# Side-chain changes in an antibody Fv against a DUF2158 protein

The target, a DUF2158 domain-containing protein from Pseudomonadota: MGIAMPTKAQTATENSSTDLPEHFTARIDGKVQHRVGDGPLEDLPIGQEVQVDVAIASMVVSWRSEGQPITTTLAREEFLLYVDDGSITILS

The starting Fv: VH: QVQLQESGPGLVKPSQTLSLTCSFSGFSLSDPDVVLGWIRQPSGKGLEWLAHIEYDDEKSYNPSLKSRLTISKDTSKNQVSLKITSVTAADTAVYFCARFDALQMPVESWGQGTLVTVSS VL: DIQMTQSTSSLSASVGDRVTITCRASQSVKLLLNWYQQKPGKAVKLLIYWANLLESGVPSRFSGSGSGTDYTLTISSLQQEDFATYFCQQSYLPPPTFGQGTKLEIK

Folding the sequences together gives this model.
Amino acid sequence: MGIAMPTKAQTATENSSTDLPEHFTARIDGKVQHRVGDGPLEDLPIGQEVQVDVAIASMVVSWRSEGQPITTTLAREEFLLYVDDGSITILS
Amino acid sequence: QVQLQESGPGLVKPSQTLSLTCSFSGFSLSDPDVVLGWIRQPSGKGLEWLAHIEYDDEKSYNPSLKSRLTISKDTSKNQVSLKITSVTAADTAVYFCARFDALQMPVESWGQGTLVTVSS
Amino acid sequence: DIQMTQSTSSLSASVGDRVTITCRASQSVKLLLNWYQQKPGKAVKLLIYWANLLESGVPSRFSGSGSGTDYTLTISSLQQEDFATYFCQQSYLPPPTFGQGTKLEIK
Repeated sequence: MGIAMPTKAQTATENSSTDLPEHFTARIDGKVQHRVGDGPLEDLPIGQEVQVDVAIASMVVSWRSEGQPITTTLAREEFLLYVDDGSITILS
Repeated sequence: QVQLQESGPGLVKPSQTLSLTCSFSGFSLSDPDVVLGWIRQPSGKGLEWLAHIEYDDEKSYNPSLKSRLTISKDTSKNQVSLKITSVTAADTAVYFCARFDALQMPVESWGQGTLVTVSS
Repeated sequence: DIQMTQSTSSLSASVGDRVTITCRASQSVKLLLNWYQQKPGKAVKLLIYWANLLESGVPSRFSGSGSGTDYTLTISSLQQEDFATYFCQQSYLPPPTFGQGTKLEIK
């Protein structure tokens, strides 16, 4: 049995009312964790500018590290909590 | 242990409503990580997603079929149901109950499938 | 809708062969690409999710690769129990969609 993935739900959110565009950029300004599969939780690099694409149930977050493309996902609600607490800053 | 079991009518006449029920165990519909839905496979053809329902009753339907589909759940009975109205021969298929991962949406678990034949 | 195309509908192989099955999406699916195995009389089984992550309990001879629009499933040394139909599926944009399947048959 694998390690539990981050959950989708938080309390209040059934949100289709988000103002987020389907594609945008953001910066990691605080502790943001992600997990790939059943692997360990790992931090995204603080200061990293990332591309964000809105997917069916999640946000696809991607960037390049030393020329290598890196892609991960965050649950939609989790992403929004990080934005709310300043750990992710949406760029225009 | 996750288990999913479909129950359906086997044979349905054209223009009638097809009703399917999925009974499951090993998890709760109140769990925010749970997304349940339905996928069908016509004979010799590919798989077609029909609908899914989330813990908070958020529902999503295949746009090509949405006017005929209704998904619902009964959390107290651990059941999810699908109705398809006005069926035709094109609705003959094996129907699968499916549990999706809420984050990345692979189908983590499938029922065995139940064949529904639409025949006059 | 994102169209998923498996250009090979049937493939013949022998036990021990290395087999590669391909899947092309009509636009990038951002690694949100999954692979399934279907055998008659059995429940469909998730093999690979997120393009290359092996589902728990799936033998290590299965692997996935690819990015953007082009993805592959590889079986490194085919076993008797691997003769089945294989489907890809994208979970990037609604509605989730499947390839038409590739049936792997005994040569």

Antibody residues carry H: or L: for the heavy or light chain, and target residues have no prefix. Numbering is sequential along each chain. All structures and binding effects here are computed predictions, not measurements.

The site combines strand residues, including D53, V60 and T71 to T73, with loops at V36 to G37 and A55 to A57. In the starting design, H:M105, L:P94 and L:P96 surround I56, while L:Y92 lies against D53, A55 and V60. L:W50 covers the threonines, H:Q104 hydrogen-bonds to T73, and L:K30 forms a salt bridge with D53.

Each variant is built on and compared with the working design, the best one so far.

## 1. H:Y55F and L:L93Y

Grafting H:Y55F and L:L93Y onto the starting design loosens its predicted grip. Originally, H:Y55 in CDR-H2 only grazes A9 and Q10, and L:L93 in CDR-L3 grazes V54 and I56. The variant cannot be placed reliably on the target, and either change could be responsible. Neither is kept.

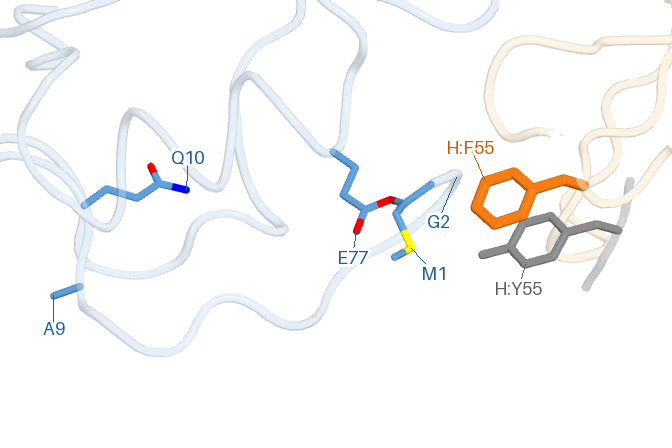
H:Y55F near A9, Q10 and E77, with the old side chain gray, the new one orange and target residues blue. In every panel, a dashed line is a polar contact in that particular model; only those that persist from model to model count as bonds in the text.

## 2. L:Y49P

With L:Y49P, the Fv is predicted to bind more loosely. This framework tyrosine rests against G37, whereas the proline variant has no dependable pose. Proline removes the aromatic ring and constrains the backbone beside L:W50, and either effect could account for the loss. The tyrosine stays.

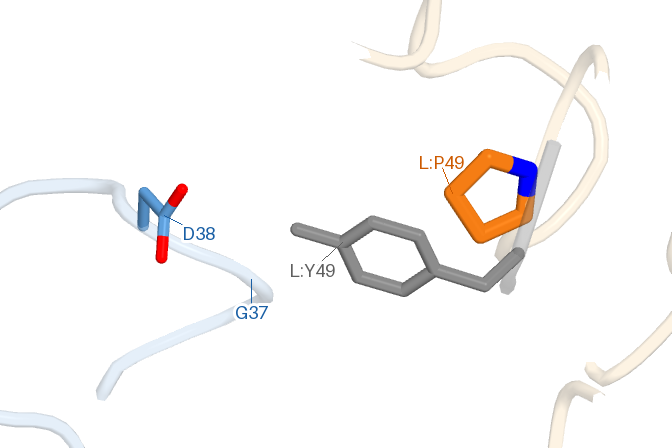
L:Y49P beside target residues G37 and D38.

## 3. H:D33K

The H:D33K variant is modelled as about as good a binder as the working design. In CDR-H1, the aspartate brushes T7 and K8, while lysine finds no lasting partner.

The pose also shifts. H:E54 trades its salt bridge with K8 for one with R76, H:Y55 hydrogen-bonds to E77, and the H:L103 backbone bonds to T73. Meanwhile, L:L31 loses its packing against T71, as does L:Y92 against A55. These gains and losses may cancel, and the change is not kept.

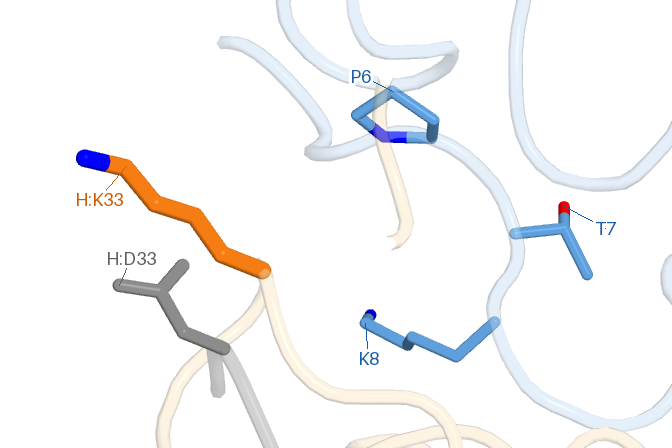
H:D33K near target residues P6, T7 and K8.

## 4. H:Y55D

Introducing H:Y55D improves the predicted grip. The tyrosine only skims A9 and Q10, and the aspartate makes no persistent contact in this model, so contacts do not explain the gain. Perhaps a smaller, polar residue suits this edge of the interface better than a poorly buried ring. H:Y55D joins the working design.

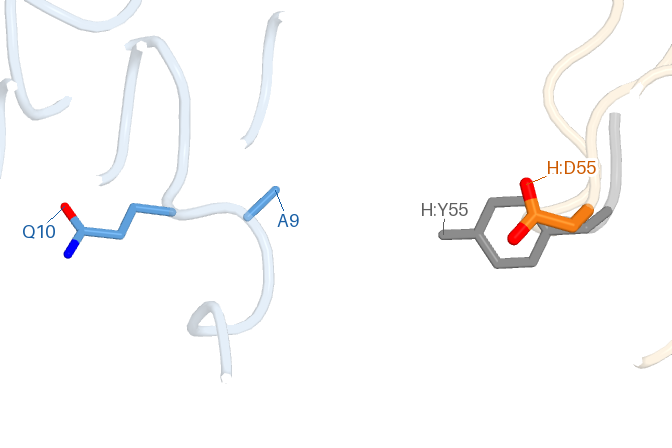
H:Y55D with target residues A9 and Q10.

## 5. L:W50N

With L:W50N, the Fv is expected to bind far more loosely. The CDR-L2 tryptophan spreads across V36, T71, T72 and T73, and without it no trustworthy pose emerges. Threonine is polar, but its methyl group can pack against a broad ring. Asparagine is probably too small and polar to cover this surface, and L:W50 stays.

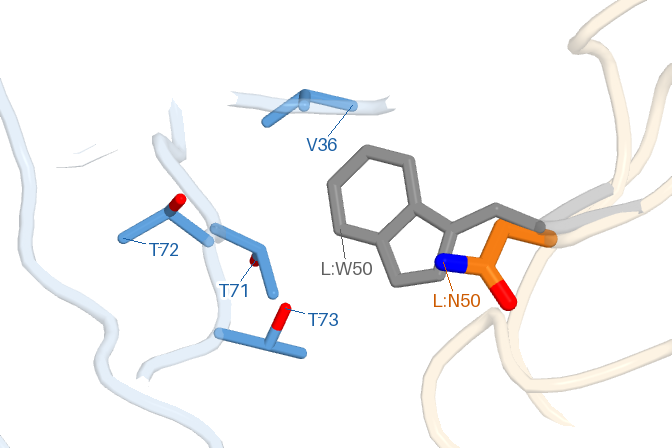
L:W50N laid onto the earlier design's pose, with V36, T71, T72 and T73.

## 6. L:Y92S

The L:Y92S variant is predicted to be a much worse binder. In CDR-L3, the tyrosine lies against D53, A55 and V60, and its backbone hydrogen-bonds to the backbone of I56. Serine could in principle keep that bond, yet the variant has no reliable placement. This suggests that the ring's packing helps seat the loop. The change is dropped.

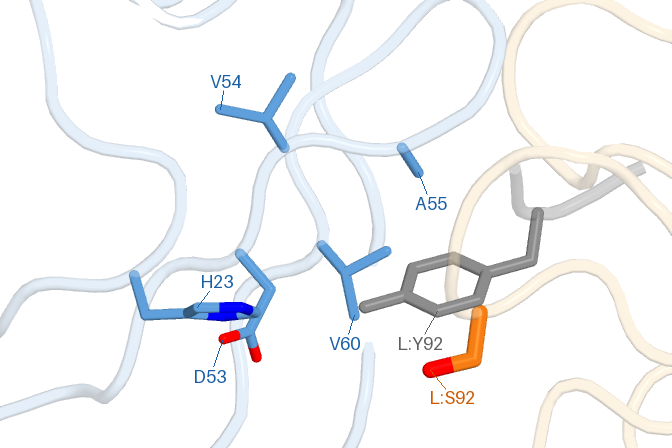
L:Y92S among H23, D53, V54, A55 and V60.

## 7. L:L32F and L:L93Y

Grafting on L:L32F and L:L93Y greatly loosens the computed grip. Both leucines make only glancing contact, L:L32 in CDR-L1 with A55 and V60, and L:L93 with V54 and I56. The new pose is uncertain. Larger rings may crowd the loops, and L:L93Y also appears in variant 1, but neither pairing isolates it. Both leucines remain.

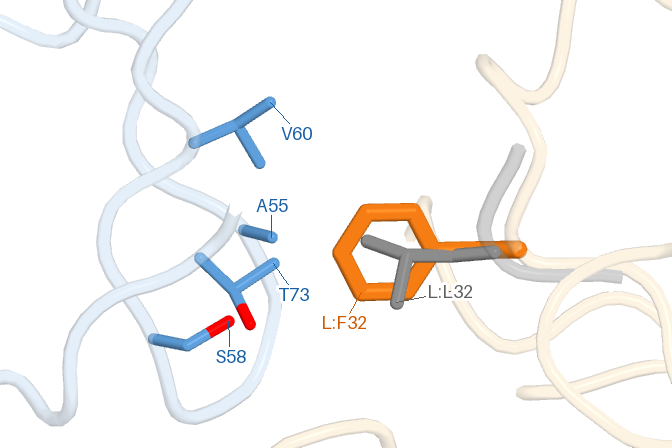
L:L32F near A55, S58, V60 and T73.

## 8. L:P94L

With L:P94L, the Fv is predicted to bind far more tightly. This CDR-L3 position contacts I56 both before and after, and elsewhere H:D56 now settles against K8. A branched hydrophobic side chain may fit the target's isoleucine better, and removing proline may let the loop adjust. L:P94L is carried forward alongside H:Y55D.

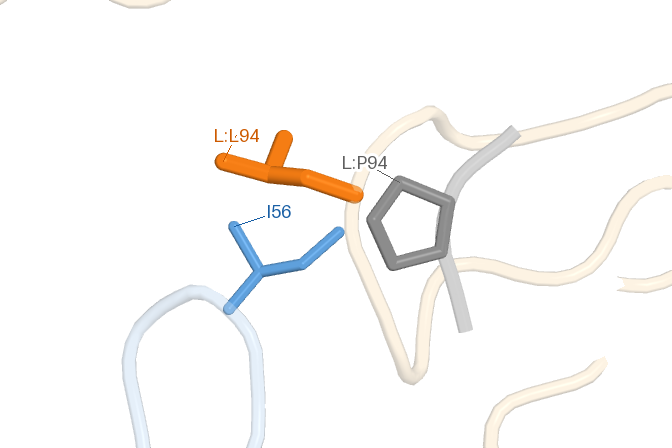
L:P94L beside target residue I56.

## 9. L:L94V

The L:L94V variant is computed to be about as good a binder as the working design. Valine meets I56 as leucine does, although H:D56 loses its contact with K8. Neither that contact nor leucine's extra length therefore seems essential to the preceding gain. The working design keeps leucine.

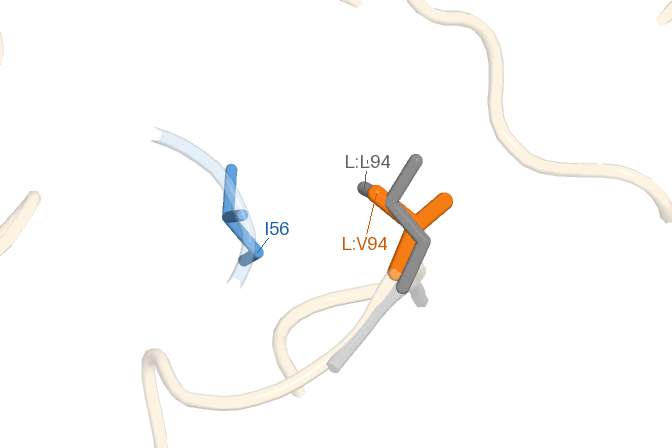
L:L94V beside target residue I56.

## 10. L:Y92V

Introducing L:Y92V sharply loosens the predicted grip. In the working design, the tyrosine covers D53 and A55 and retains its backbone bond to I56. The valine variant yields no convincing pose. Taken with the serine result, this suggests that hydrophobicity alone is insufficient and that the position needs a ring's reach or flat face. L:Y92 stays.

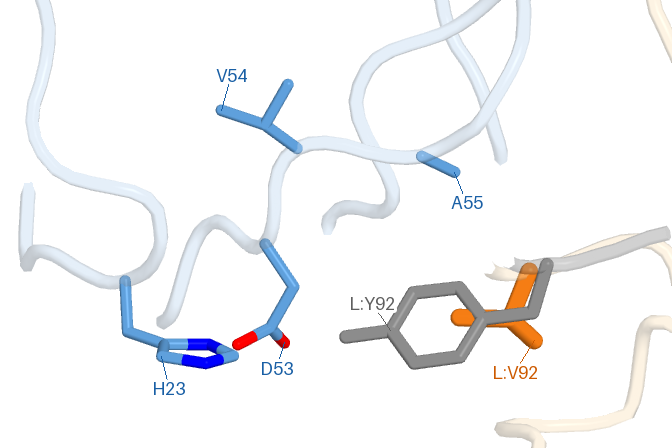
L:Y92V among H23, D53, V54 and A55.

## 11. H:L103I and L:Y92F

With H:L103I and L:Y92F, the Fv is expected to bind much like the working design. In CDR-H3, isoleucine takes over leucine's contact with A75. Phenylalanine preserves the packing against D53 and A55 and the backbone bond to I56, while H:D56 disengages from K8. The tyrosine hydroxyl looks dispensable, although paired changes could offset each other. Neither is kept here.

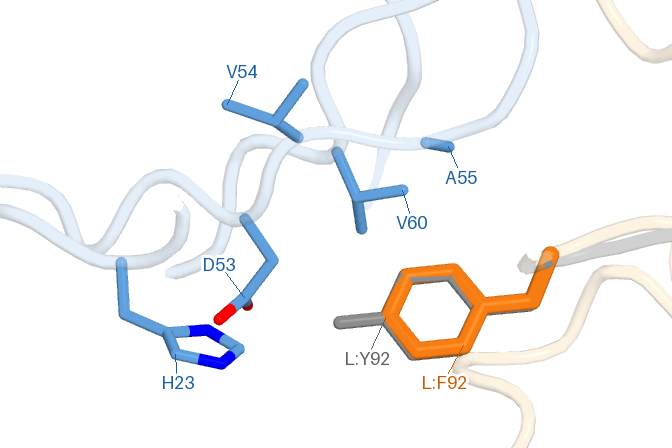
L:Y92F among H23, D53, V54, A55 and V60.

## 12. H:D55Q

The H:D55Q variant is predicted to be about as good a binder as the working design. In the current model, H:D55 does form a salt bridge with K8. Glutamine holds no steady contact, and the packing of H:D56 against K8 also disappears. Since this costs little, the gain in variant 4 may owe more to removing the ring than to adding charge. Aspartate stays.

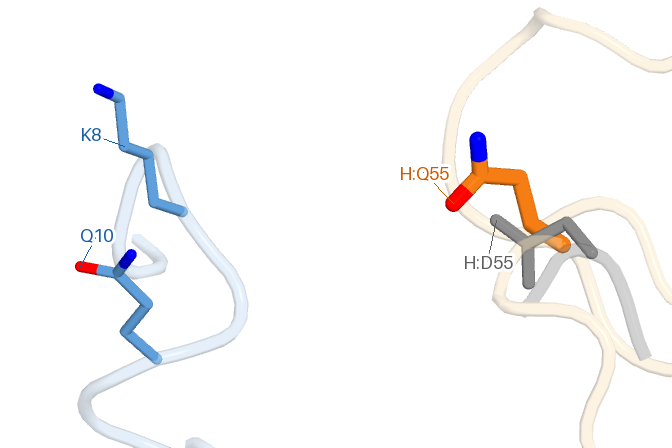
H:D55Q near target residues K8 and Q10.

## 13. L:L93I and L:L94I

Grafting on L:L93I and L:L94I leaves the modelled grip essentially unchanged. Like the leucines they replace, L:I93 skims V54 and I56, and L:I94 sits against I56. H:D56 again loses K8. Position L:94 appears to accept several branched hydrophobic shapes, and the working design stays as it is.

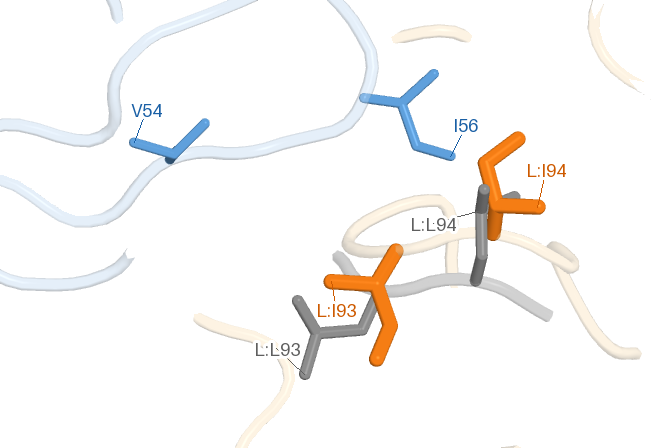
L:L94I and L:L93I with V54 and I56.

## 14. L:K30I

With L:K30I, the Fv is predicted to bind more loosely. The CDR-L1 lysine lies along D53 and V60 and pairs its charge with D53. Isoleucine keeps the packing but cannot form the salt bridge. L:Y92 also loses its contact with D53, and H:D56 its contact with K8. Leaving the D53 carboxylate beside a nonpolar group is a likely cost, and lysine is retained.

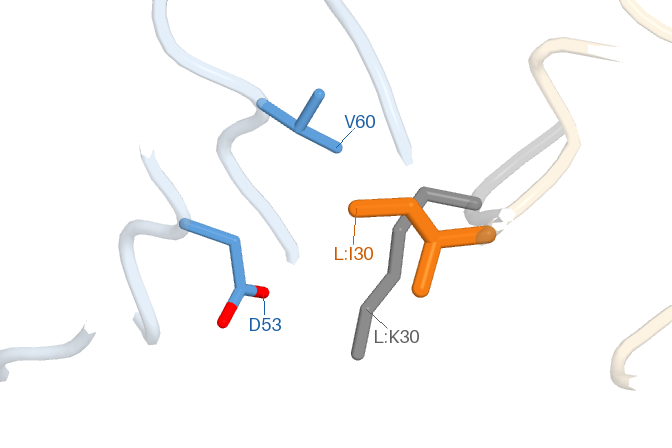
L:K30I beside target residues D53 and V60.

## 15. H:L103I and L:P96M

The variant combining H:L103I and L:P96M is predicted to be a better binder. The partners are unchanged, with H:103 against A75 and L:96, in CDR-L3, against I56. Flexible methionine may fit around I56 better than proline does. However, H:L103I otherwise appears only in the neutral pair of variant 11, so the gain cannot be assigned to either change alone. Both are carried forward.

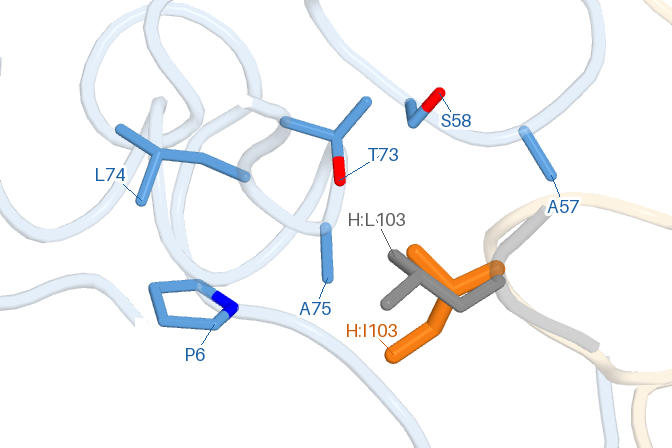
H:L103I near A57, S58, T73, L74 and A75.

## 16. L:L32Y

Introducing L:L32Y leaves the predicted grip about the same. Leucine only brushes A55, S58 and V60, whereas tyrosine presses against A55 and V60 and hydrogen-bonds to S58 and T73. L:Y92 also regains V60. The extra contacts bring no clear benefit, perhaps because the polar groups must give up bonds to water to make them. The change is not kept.

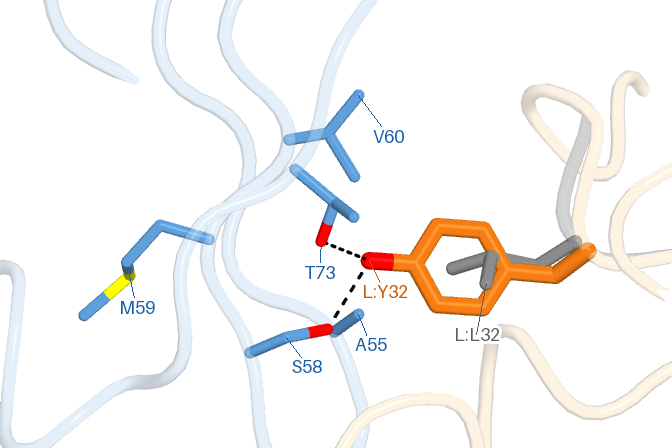
L:L32Y among A55, S58, M59, V60 and T73.

## The final design

The best design overall is variant 15, which carries H:Y55D, H:L103I, L:P94L and L:P96M. It is predicted to bind far better than the start, and its interface is modelled with confidence.

Its sequence: VH: QVQLQESGPGLVKPSQTLSLTCSFSGFSLSDPDVVLGWIRQPSGKGLEWLAHIEDDDEKSYNPSLKSRLTISKDTSKNQVSLKITSVTAADTAVYFCARFDAIQMPVESWGQGTLVTVSS VL: DIQMTQSTSSLSASVGDRVTITCRASQSVKLLLNWYQQKPGKAVKLLIYWANLLESGVPSRFSGSGSGTDYTLTISSLQQEDFATYFCQQSYLLPMTFGQGTKLEIK

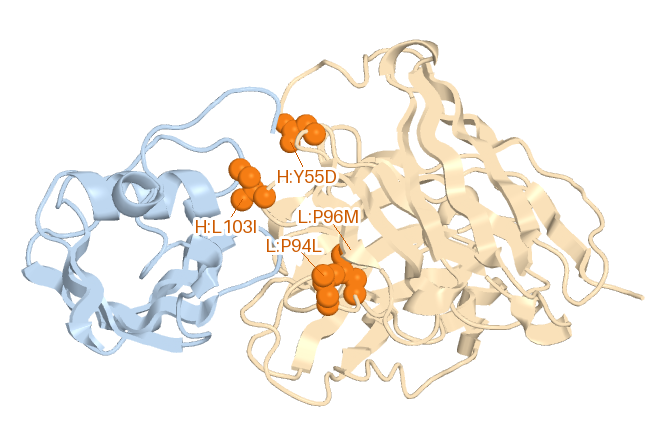
The final complex, with the target pale blue, the binder pale orange and side chains that differ from the start as orange spheres.

## What this target wants from a binder

The predictions favor nonpolar side chains around I56. Leucine at L:94 does much better than proline, and valine or isoleucine appears to serve about as well. H:M105 and L:M96 share this patch, with the latter favored in combination with H:I103 against A75.

They also favor broad rings at L:50, where tryptophan covers T71 to T73, and at L:92, where tyrosine, or probably phenylalanine, covers D53 and A55. Lysine at L:30 complements the charge of D53. H:Q104 retains its hydrogen bond to T73, though no variant tests its importance. At the periphery, aspartate or glutamine suits H:55.

The changes to avoid are small side chains at L:50 or L:92, proline at L:49 and a nonpolar replacement for L:K30. Tyrosine at L:93 is suspect, but only on the evidence of paired changes. Extra contacts alone, as with L:L32Y, need not improve predicted binding.